Side-chain requirements of an antibody Fv designed against a *Nonomuraea pusilla* anti-anti-sigma factor

The starting design was an antibody Fv whose heavy chain (HC) and light chain (LC) loops sat across a loop of the target, an anti-anti-sigma factor from *Nonomuraea pusilla*, and the adjoining helix and strands. All structures and binding effects were computed and would need confirmation by experiment.

Target sequence: MTAAGAGRRGAPAGTAPSCHLLHADDLVRVTCTRGSGPSVVRLAGEVDASNAAEVGRALARARQIDELIVLDAAGLAFVDVAGVRTLARFCREGWTRLDNVPPRMMRLLRVLNWPLV

Starting design: VH: EVQLQESGPSLVKPSQTLSLTCSVTGDSVTSGSWSWIRKFPGNKLEYMGYINSSGRTYYHPSLKSRISITRDTSKNQYYLQLNSVTTEDTATYYCARGIFDYWGQGTSVTVSS VL: DIVLTQSPATLSVTPGDSVSLSCRASQSISDYLHWYQQKSHESPRLLIKYASTLMSGIPSRFSGSGSGTDFTLSINSVETEDFGMYFCQQLLQFPITFGGGTKLEIK

Numbering is sequential along each chain; residues without an HC or LC label belong to the target. Trp95 lay among HC Ser33, Tyr47, Tyr50, Ile99 and Phe100 and LC Phe94 and Ile96. The HC also made polar contacts with Glu67, Arg92 and Glu93, while the LC covered Pro38, Leu68, Val70 and Arg97. Each mutant was made from, and compared with, the best design so far, termed the reference.

(1) The HC p.Phe100Leu/LC p.Asp31Gly mutant was predicted to lose much of its affinity. HC Phe100, in CDR-H3, had packed against Trp95, and LC Asp31, in CDR-L1, had formed a salt bridge with Arg97. The mutant could not be placed reliably, and either the missing ring or the missing charge may have been responsible.

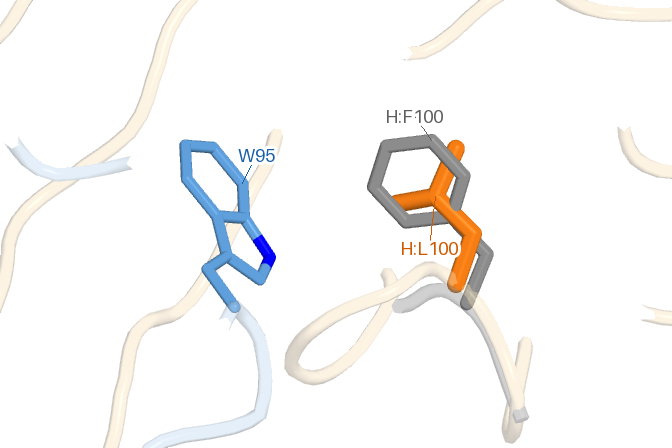
HC p.Phe100Leu near Trp95, overlaid on the reference pose, with the old side chain gray, the new one orange and target residues blue. Throughout, dashed lines are the polar contacts of just the one model drawn; the discussion ignores those that don't recur across predictions.

(2) With HC p.Ser31Gly/HC p.Phe100Arg/LC p.Tyr32Ile, predicted affinity was greatly lowered. No dependable pose emerged. The mutations removed a hydroxyl at the Arg92 contact, put a charge beside Trp95, and took away the ring lying against Pro38, Val70 and Arg97.

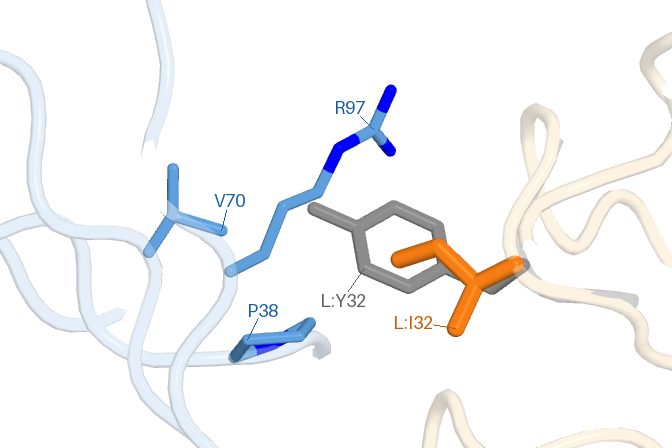
LC p.Tyr32Ile near Pro38, Val70 and Arg97, overlaid on the reference pose.

(3) What HC p.Ser33Lys/HC p.Ser35Lys/LC p.Asp31Asn did to modelled binding was to reduce it sharply. Both CDR-H1 serines had lain near Trp95, where long, charged lysines may not have fitted, and asparagine lacked the charge that paired with Arg97. The binding mode remained unresolved.

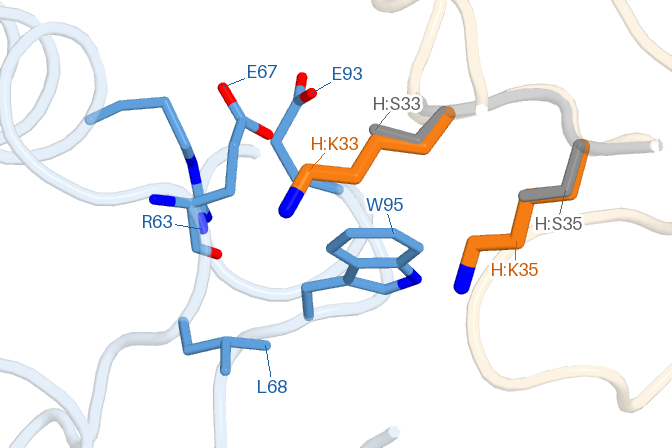
HC p.Ser33Lys/HC p.Ser35Lys near Glu67, Glu93 and Trp95, overlaid on the reference pose.

(4) Next came HC p.Ser31Ala/LC p.Tyr32Glu/LC p.Tyr50His, which severely worsened predicted binding. HC Ser31 had hydrogen-bonded to Arg92, and both tyrosines had packed against Arg97. Glutamate might complement that arginine but would cover Pro38 and Val70 poorly; without a trustworthy pose, this remained conjecture.

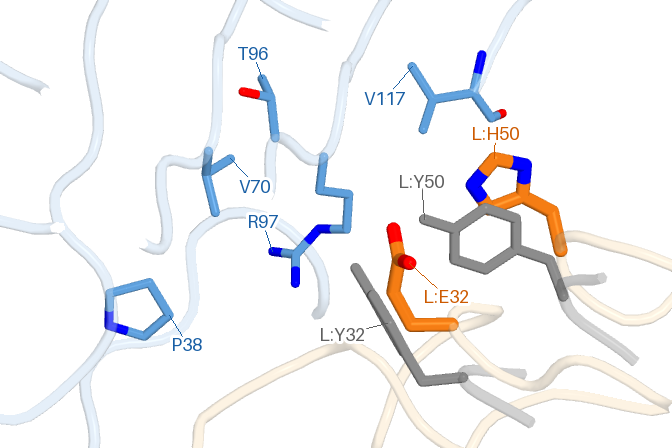
LC p.Tyr32Glu/LC p.Tyr50His with Pro38, Val70 and Arg97.

(5) The computed consequence of HC p.Ser35Ala/LC p.Leu92Ile/LC p.Phe94Gln was much weaker binding. The model gave no firm placement. The first two changes were conservative, whereas glutamine put a polar amide where a CDR-L3 ring had met Leu68 and Trp95, making it a plausible but unisolated cause.

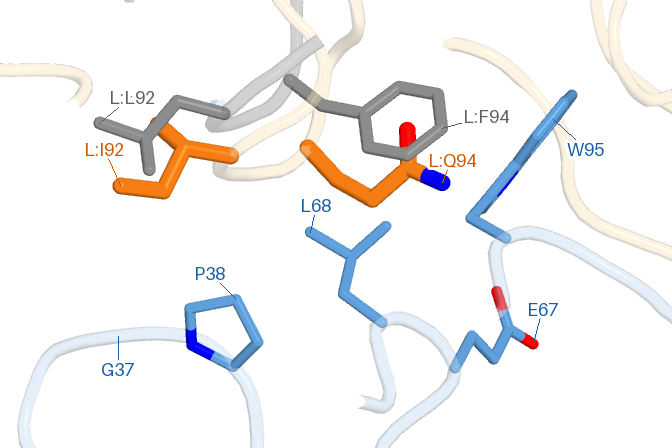
LC p.Leu92Ile/LC p.Phe94Gln with Pro38, Leu68 and Trp95.

(6) Edited by HC p.Gly32Tyr/HC p.Ile99Met/LC p.Tyr50Met, the Fv was expected to bind far less strongly. HC Gly32 had only grazed Glu93, but flexible methionines replaced side chains that had rested on Gly94 and Trp95 (HC Ile99) and on Arg97 (LC Tyr50). The pose was too uncertain to apportion the loss.

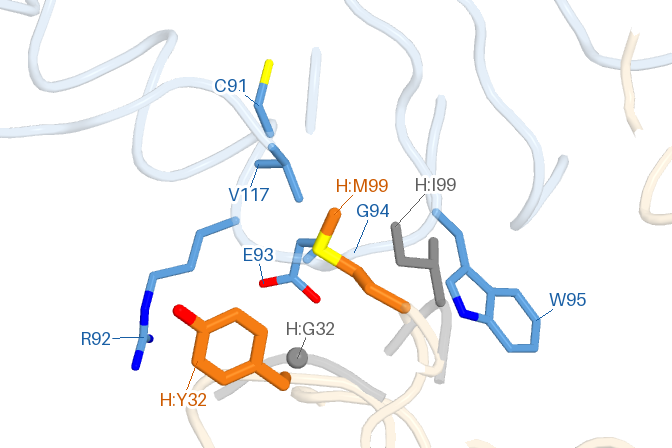
HC p.Gly32Tyr/HC p.Ile99Met near Glu93, Gly94 and Trp95, overlaid on the reference pose.

(7) The HC p.Ser53Asn/HC p.Arg56Ala mutant was predicted to lose affinity heavily. In CDR-H2, HC Ser53 had hydrogen-bonded to Glu93, and HC Arg56 had lain loosely beside Arg63, Gln64 and Glu67. No convincing complex was obtained; a disturbed hydrogen bond or the loss of positive charge near Glu67 may have contributed.

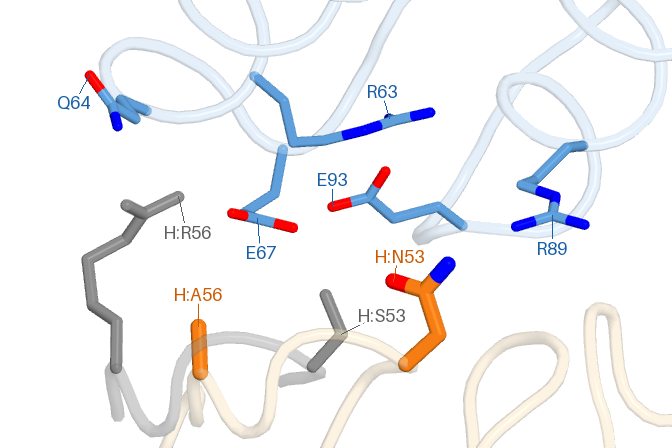
HC p.Ser53Asn/HC p.Arg56Ala with Arg63, Gln64, Glu67 and Glu93.

(8) With HC p.Gly98Arg/LC p.Asp31Ser/LC p.Tyr32Ala, computed affinity fell far below that of the reference. HC Gly98 had hydrogen-bonded through its backbone to Trp95. Arginine brought charge to this spot while CDR-L1 gave up both its acid and its ring at Arg97, and the mutant found no well-defined position.

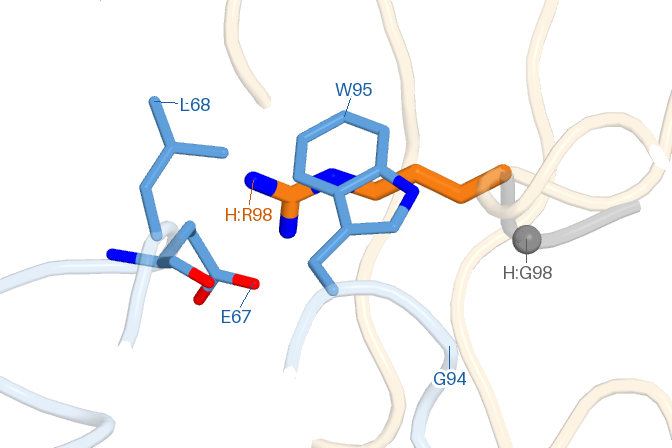
HC p.Gly98Arg near Gly94 and Trp95, overlaid on the reference pose.

(9) The modelled effect of HC p.Ser33Phe/HC p.Gly98Ile was a large reduction in binding. Two small residues bordering Trp95 were enlarged together. Crowding, or backbone strain from the β-branched isoleucine, was possible, although no reliable pose supported either. The starting design remained the reference.

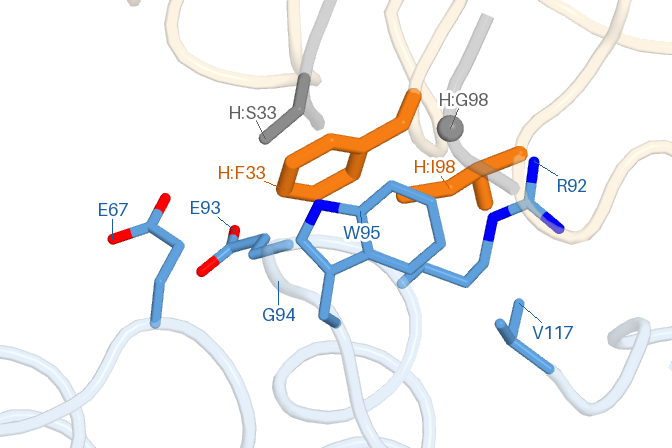
HC p.Ser33Phe/HC p.Gly98Ile with Glu93, Gly94 and Trp95.

(10) Next came HC p.Ser31Asp/LC p.Phe94Met, which improved predicted binding. HC Asp31 exchanged the serine's hydrogen bond to Arg92 for a salt bridge with Arg89, while LC Met94 kept Leu68 and Trp95 and also reached Glu67. HC Ser33 gained hydrogen bonds to Arg92, although HC Asn52 lost its bond to Glu67. Charge pairing and adaptable nonpolar packing may both have helped, and this mutant became the reference.

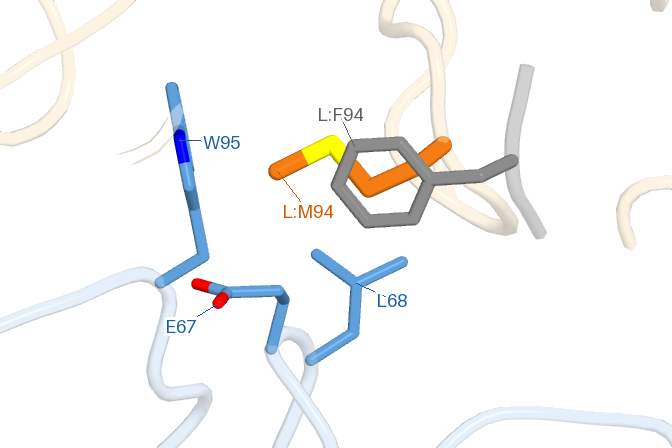
LC p.Phe94Met with Glu67, Leu68 and Trp95.

(11) The computed consequence of HC p.Ser33Leu/HC p.Tyr50Leu/HC p.Arg56Tyr was weakened binding. Both leucines packed against Trp95, but the hydrogen bonds from HC Ser33 to Arg92 and from HC Tyr50 to Glu67 disappeared. The salt bridge that HC Arg56 made with Glu67 in the reference became a neutral hydrogen bond. Added hydrophobic contact apparently did not repay these polar losses.

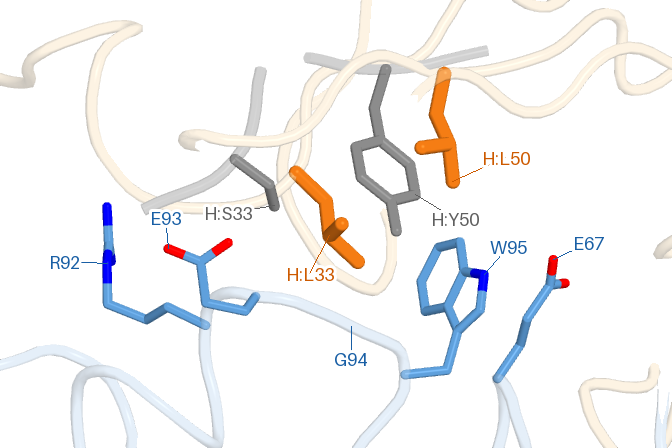
HC p.Ser33Leu/HC p.Tyr50Leu with Glu67, Arg92 and Trp95.

(12) Edited by HC p.Asp31Gly/HC p.Tyr58Phe/LC p.Tyr50His, the Fv was expected to bind much less strongly. HC Gly31 offered a backbone hydrogen bond to Arg92 in place of the Arg89 salt bridge, and HC Ser33 lost a bond to the Arg92 backbone. HC Phe58 and LC His50 still lay against Glu67 and Arg97, respectively, so the contacts only partly explained so large a drop.

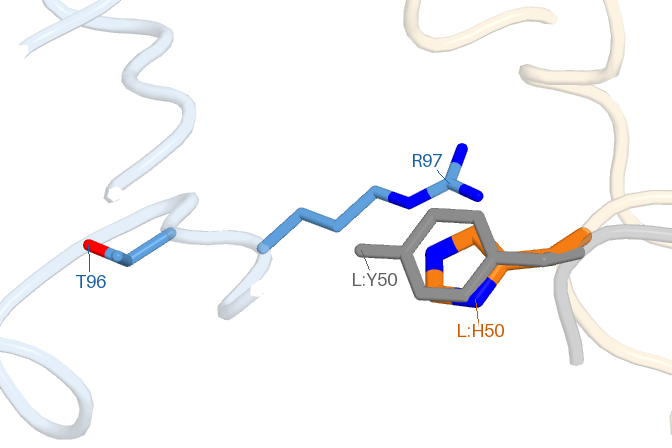
LC p.Tyr50His with Thr96 and Arg97.

(13) The HC p.Ile99Trp/LC p.Tyr32Trp/LC p.Lys49Met mutant was predicted to lose affinity. Where HC Ile99 had just brushed Trp95, tryptophan bonded to the Cys91 backbone and spread over Arg92, Trp114, Pro115 and Leu116. LC Trp32 kept the tyrosine's contacts, and framework LC Met49 reached Leu116. However, HC Asp31 switched from Arg89 to Arg92, and HC Ser33 lost contacts with Arg92 and Glu93, suggesting that the added bulk displaced CDR-H1.

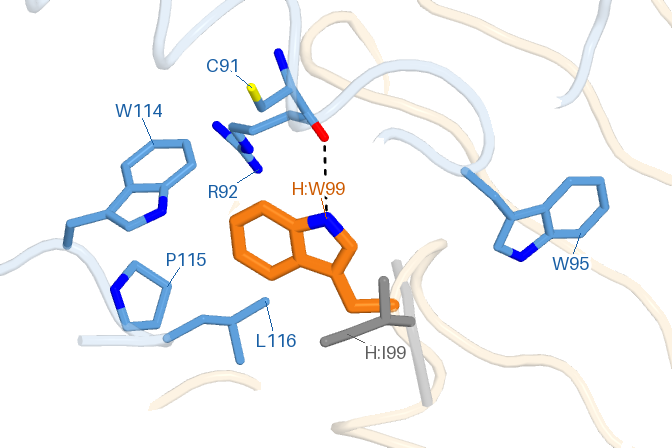
HC p.Ile99Trp with Cys91, Arg92, Trp114, Pro115 and Leu116.

(14) With HC p.Asp31Asn/HC p.Gly32Asp/LC p.Met94Asn, predicted affinity was greatly lowered. Moving the HC acid along by one residue removed the Arg89 salt bridge and set a carboxylate against Glu93, where repulsion may have outweighed its new bond to the Gly94 backbone. The short, polar LC Asn94 scarcely reached Leu68 and left Trp95. Hydrogen bonds from HC Ser33 and HC Tyr50 were also lost.

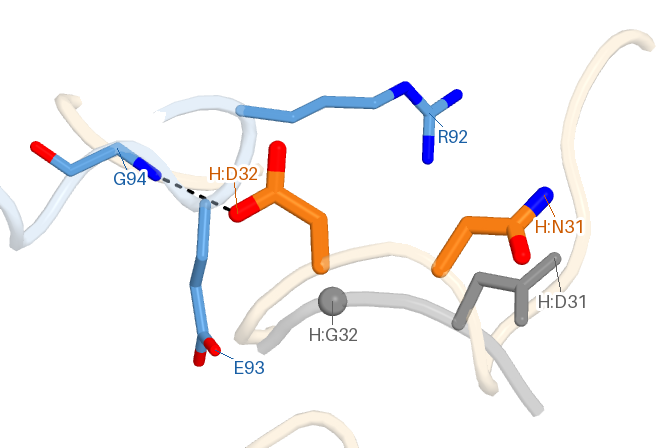
HC p.Asp31Asn/HC p.Gly32Asp with Arg92, Glu93 and Gly94, the reference binder overlaid on the mutant pose.

(15) What HC p.Gly32Tyr/LC p.Tyr32Phe/LC p.Leu92Tyr did to modelled binding was to improve it. HC Tyr32 packed against Arg92, which glycine had hardly reached, so this mutation, also present in mutant 6, was tolerated here. LC Phe32 kept the tyrosine's packing without its hydroxyl. Whereas LC Leu92 had met only Pro38, tyrosine extended along the loop and hydrogen-bonded to Ser36 and the Gly37 backbone. These gains apparently outweighed losses such as the salt bridge from HC Asp27 to Arg92, and all three mutations entered the reference.

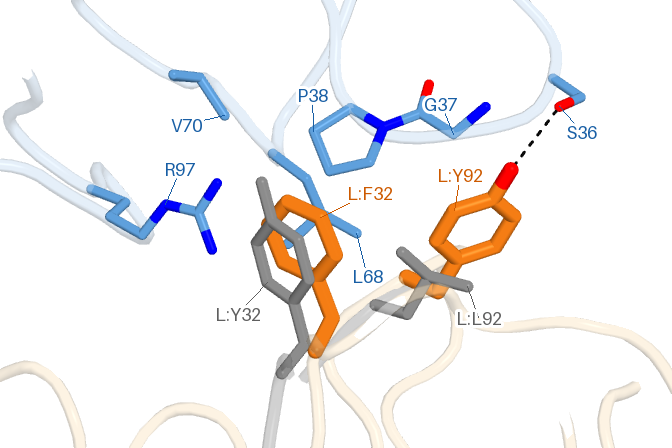
LC p.Tyr32Phe/LC p.Leu92Tyr with Ser36, Gly37, Pro38, Val70 and Arg97.

(16) Next came HC p.Tyr58Arg/LC p.Gln93Lys, which left predicted binding about the same. HC Arg58 added to the tyrosine's packing a salt bridge with Glu67 and bonds to the Arg63 and Gln64 backbones. However, HC Arg56 lost its own bridge to Glu67, and LC Lys93 gave up the glutamine's bond to the Ser36 backbone. One arginine seemed merely to relieve the other, and the reference was unchanged.

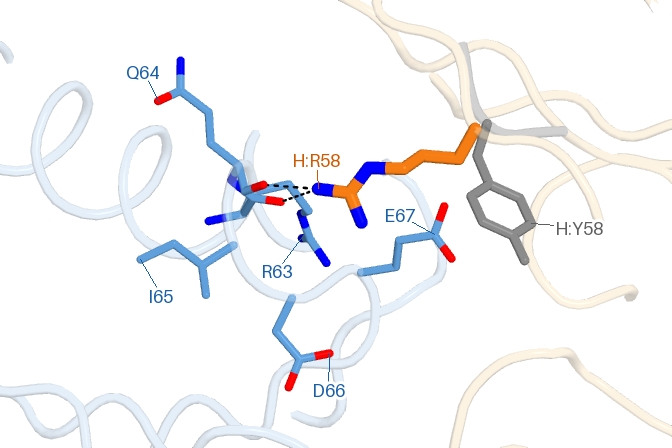
HC p.Tyr58Arg with Arg63, Gln64 and Glu67.

(17) The computed consequence of LC p.Asp31Ser/LC p.Ile96Thr was weakened binding. Serine stayed only marginally in touch with Arg97, ending the salt bridge, and the smaller, more polar threonine no longer packed against Trp95. Either loss could have accounted for the result.

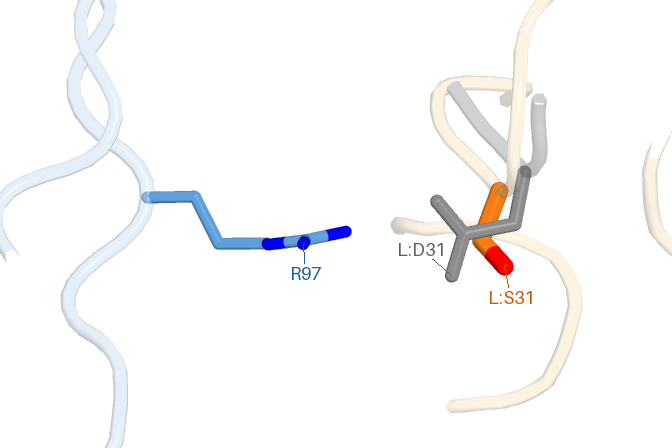
LC p.Asp31Ser with Arg97.

(18) Edited by HC p.Gly98Phe/LC p.Gln93Lys/LC p.Ile96Val, the Fv was expected to bind more strongly. HC Phe98 lay across Glu93, Gly94 and Trp95, where the reference's glycine had made little contact, and HC Ile99 shifted from Trp95 towards Arg92 and Pro115. LC Val96 preserved its Trp95 packing, while LC Lys93 again lost the Ser36 bond. The new ring was the likeliest contributor, though it was never tested alone. All three mutations were kept.

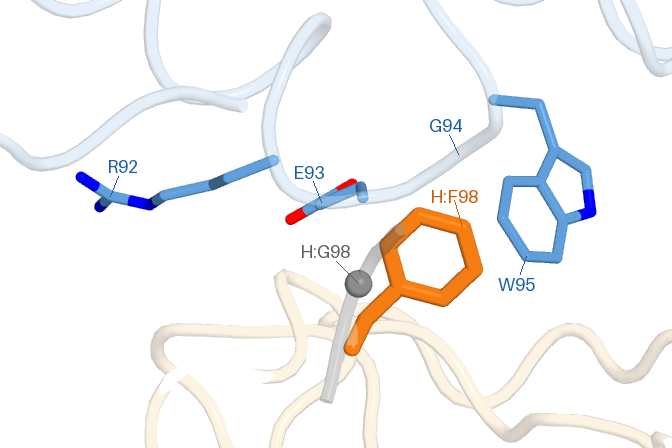
HC p.Gly98Phe with Arg92, Glu93, Gly94 and Trp95.

Mutant 18 was the best design overall, with a confidently modelled interface and far better predicted binding than the start. It carried HC p.Ser31Asp/p.Gly32Tyr/p.Gly98Phe and LC p.Tyr32Phe/p.Leu92Tyr/p.Gln93Lys/p.Phe94Met/p.Ile96Val.

Final design: VH: EVQLQESGPSLVKPSQTLSLTCSVTGDSVTDYSWSWIRKFPGNKLEYMGYINSSGRTYYHPSLKSRISITRDTSKNQYYLQLNSVTTEDTATYYCARFIFDYWGQGTSVTVSS VL: DIVLTQSPATLSVTPGDSVSLSCRASQSISDFLHWYQQKSHESPRLLIKYASTLMSGIPSRFSGSGSGTDFTLSINSVETEDFGMYFCQQLYKMPVTFGGGTKLEIK

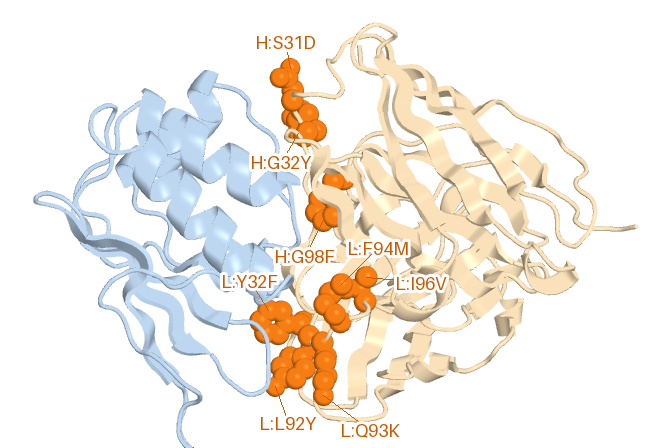
The final complex, with the target pale blue, the binder pale orange and the side chains that differ from the start as orange spheres.

Because mutations were always combined, the preferences of single positions remained inferences. The predictions favored a largely nonpolar enclosure for Trp95, formed by HC Tyr47 and Phe98 and LC Leu91, Met94 and Val96, with HC Phe100 retained. At Arg97 they favored an acid at LC 31 and aromatic rings at LC 32 and 50, and along Ser36 to Pro38 a tyrosine at LC 92. Glu67 was suited by HC Tyr50 and a nearby arginine, and Glu93 by the small hydroxyl side chains of HC Ser33 and Ser53. Near Arg92 they favored tyrosine at HC 32 and aspartate at HC 31, although the latter ended with a backbone hydrogen bond rather than a salt bridge.

The predictions disfavored mutants that removed either of those aspartates, enlarged HC Ser33, put polar side chains at LC 94 or 96, or placed an acid against Glu93. Extra bulk had to be selective: phenylalanine at HC 98 accompanied a predicted gain, whereas arginine or isoleucine there, and tryptophan at HC 99, accompanied predicted losses.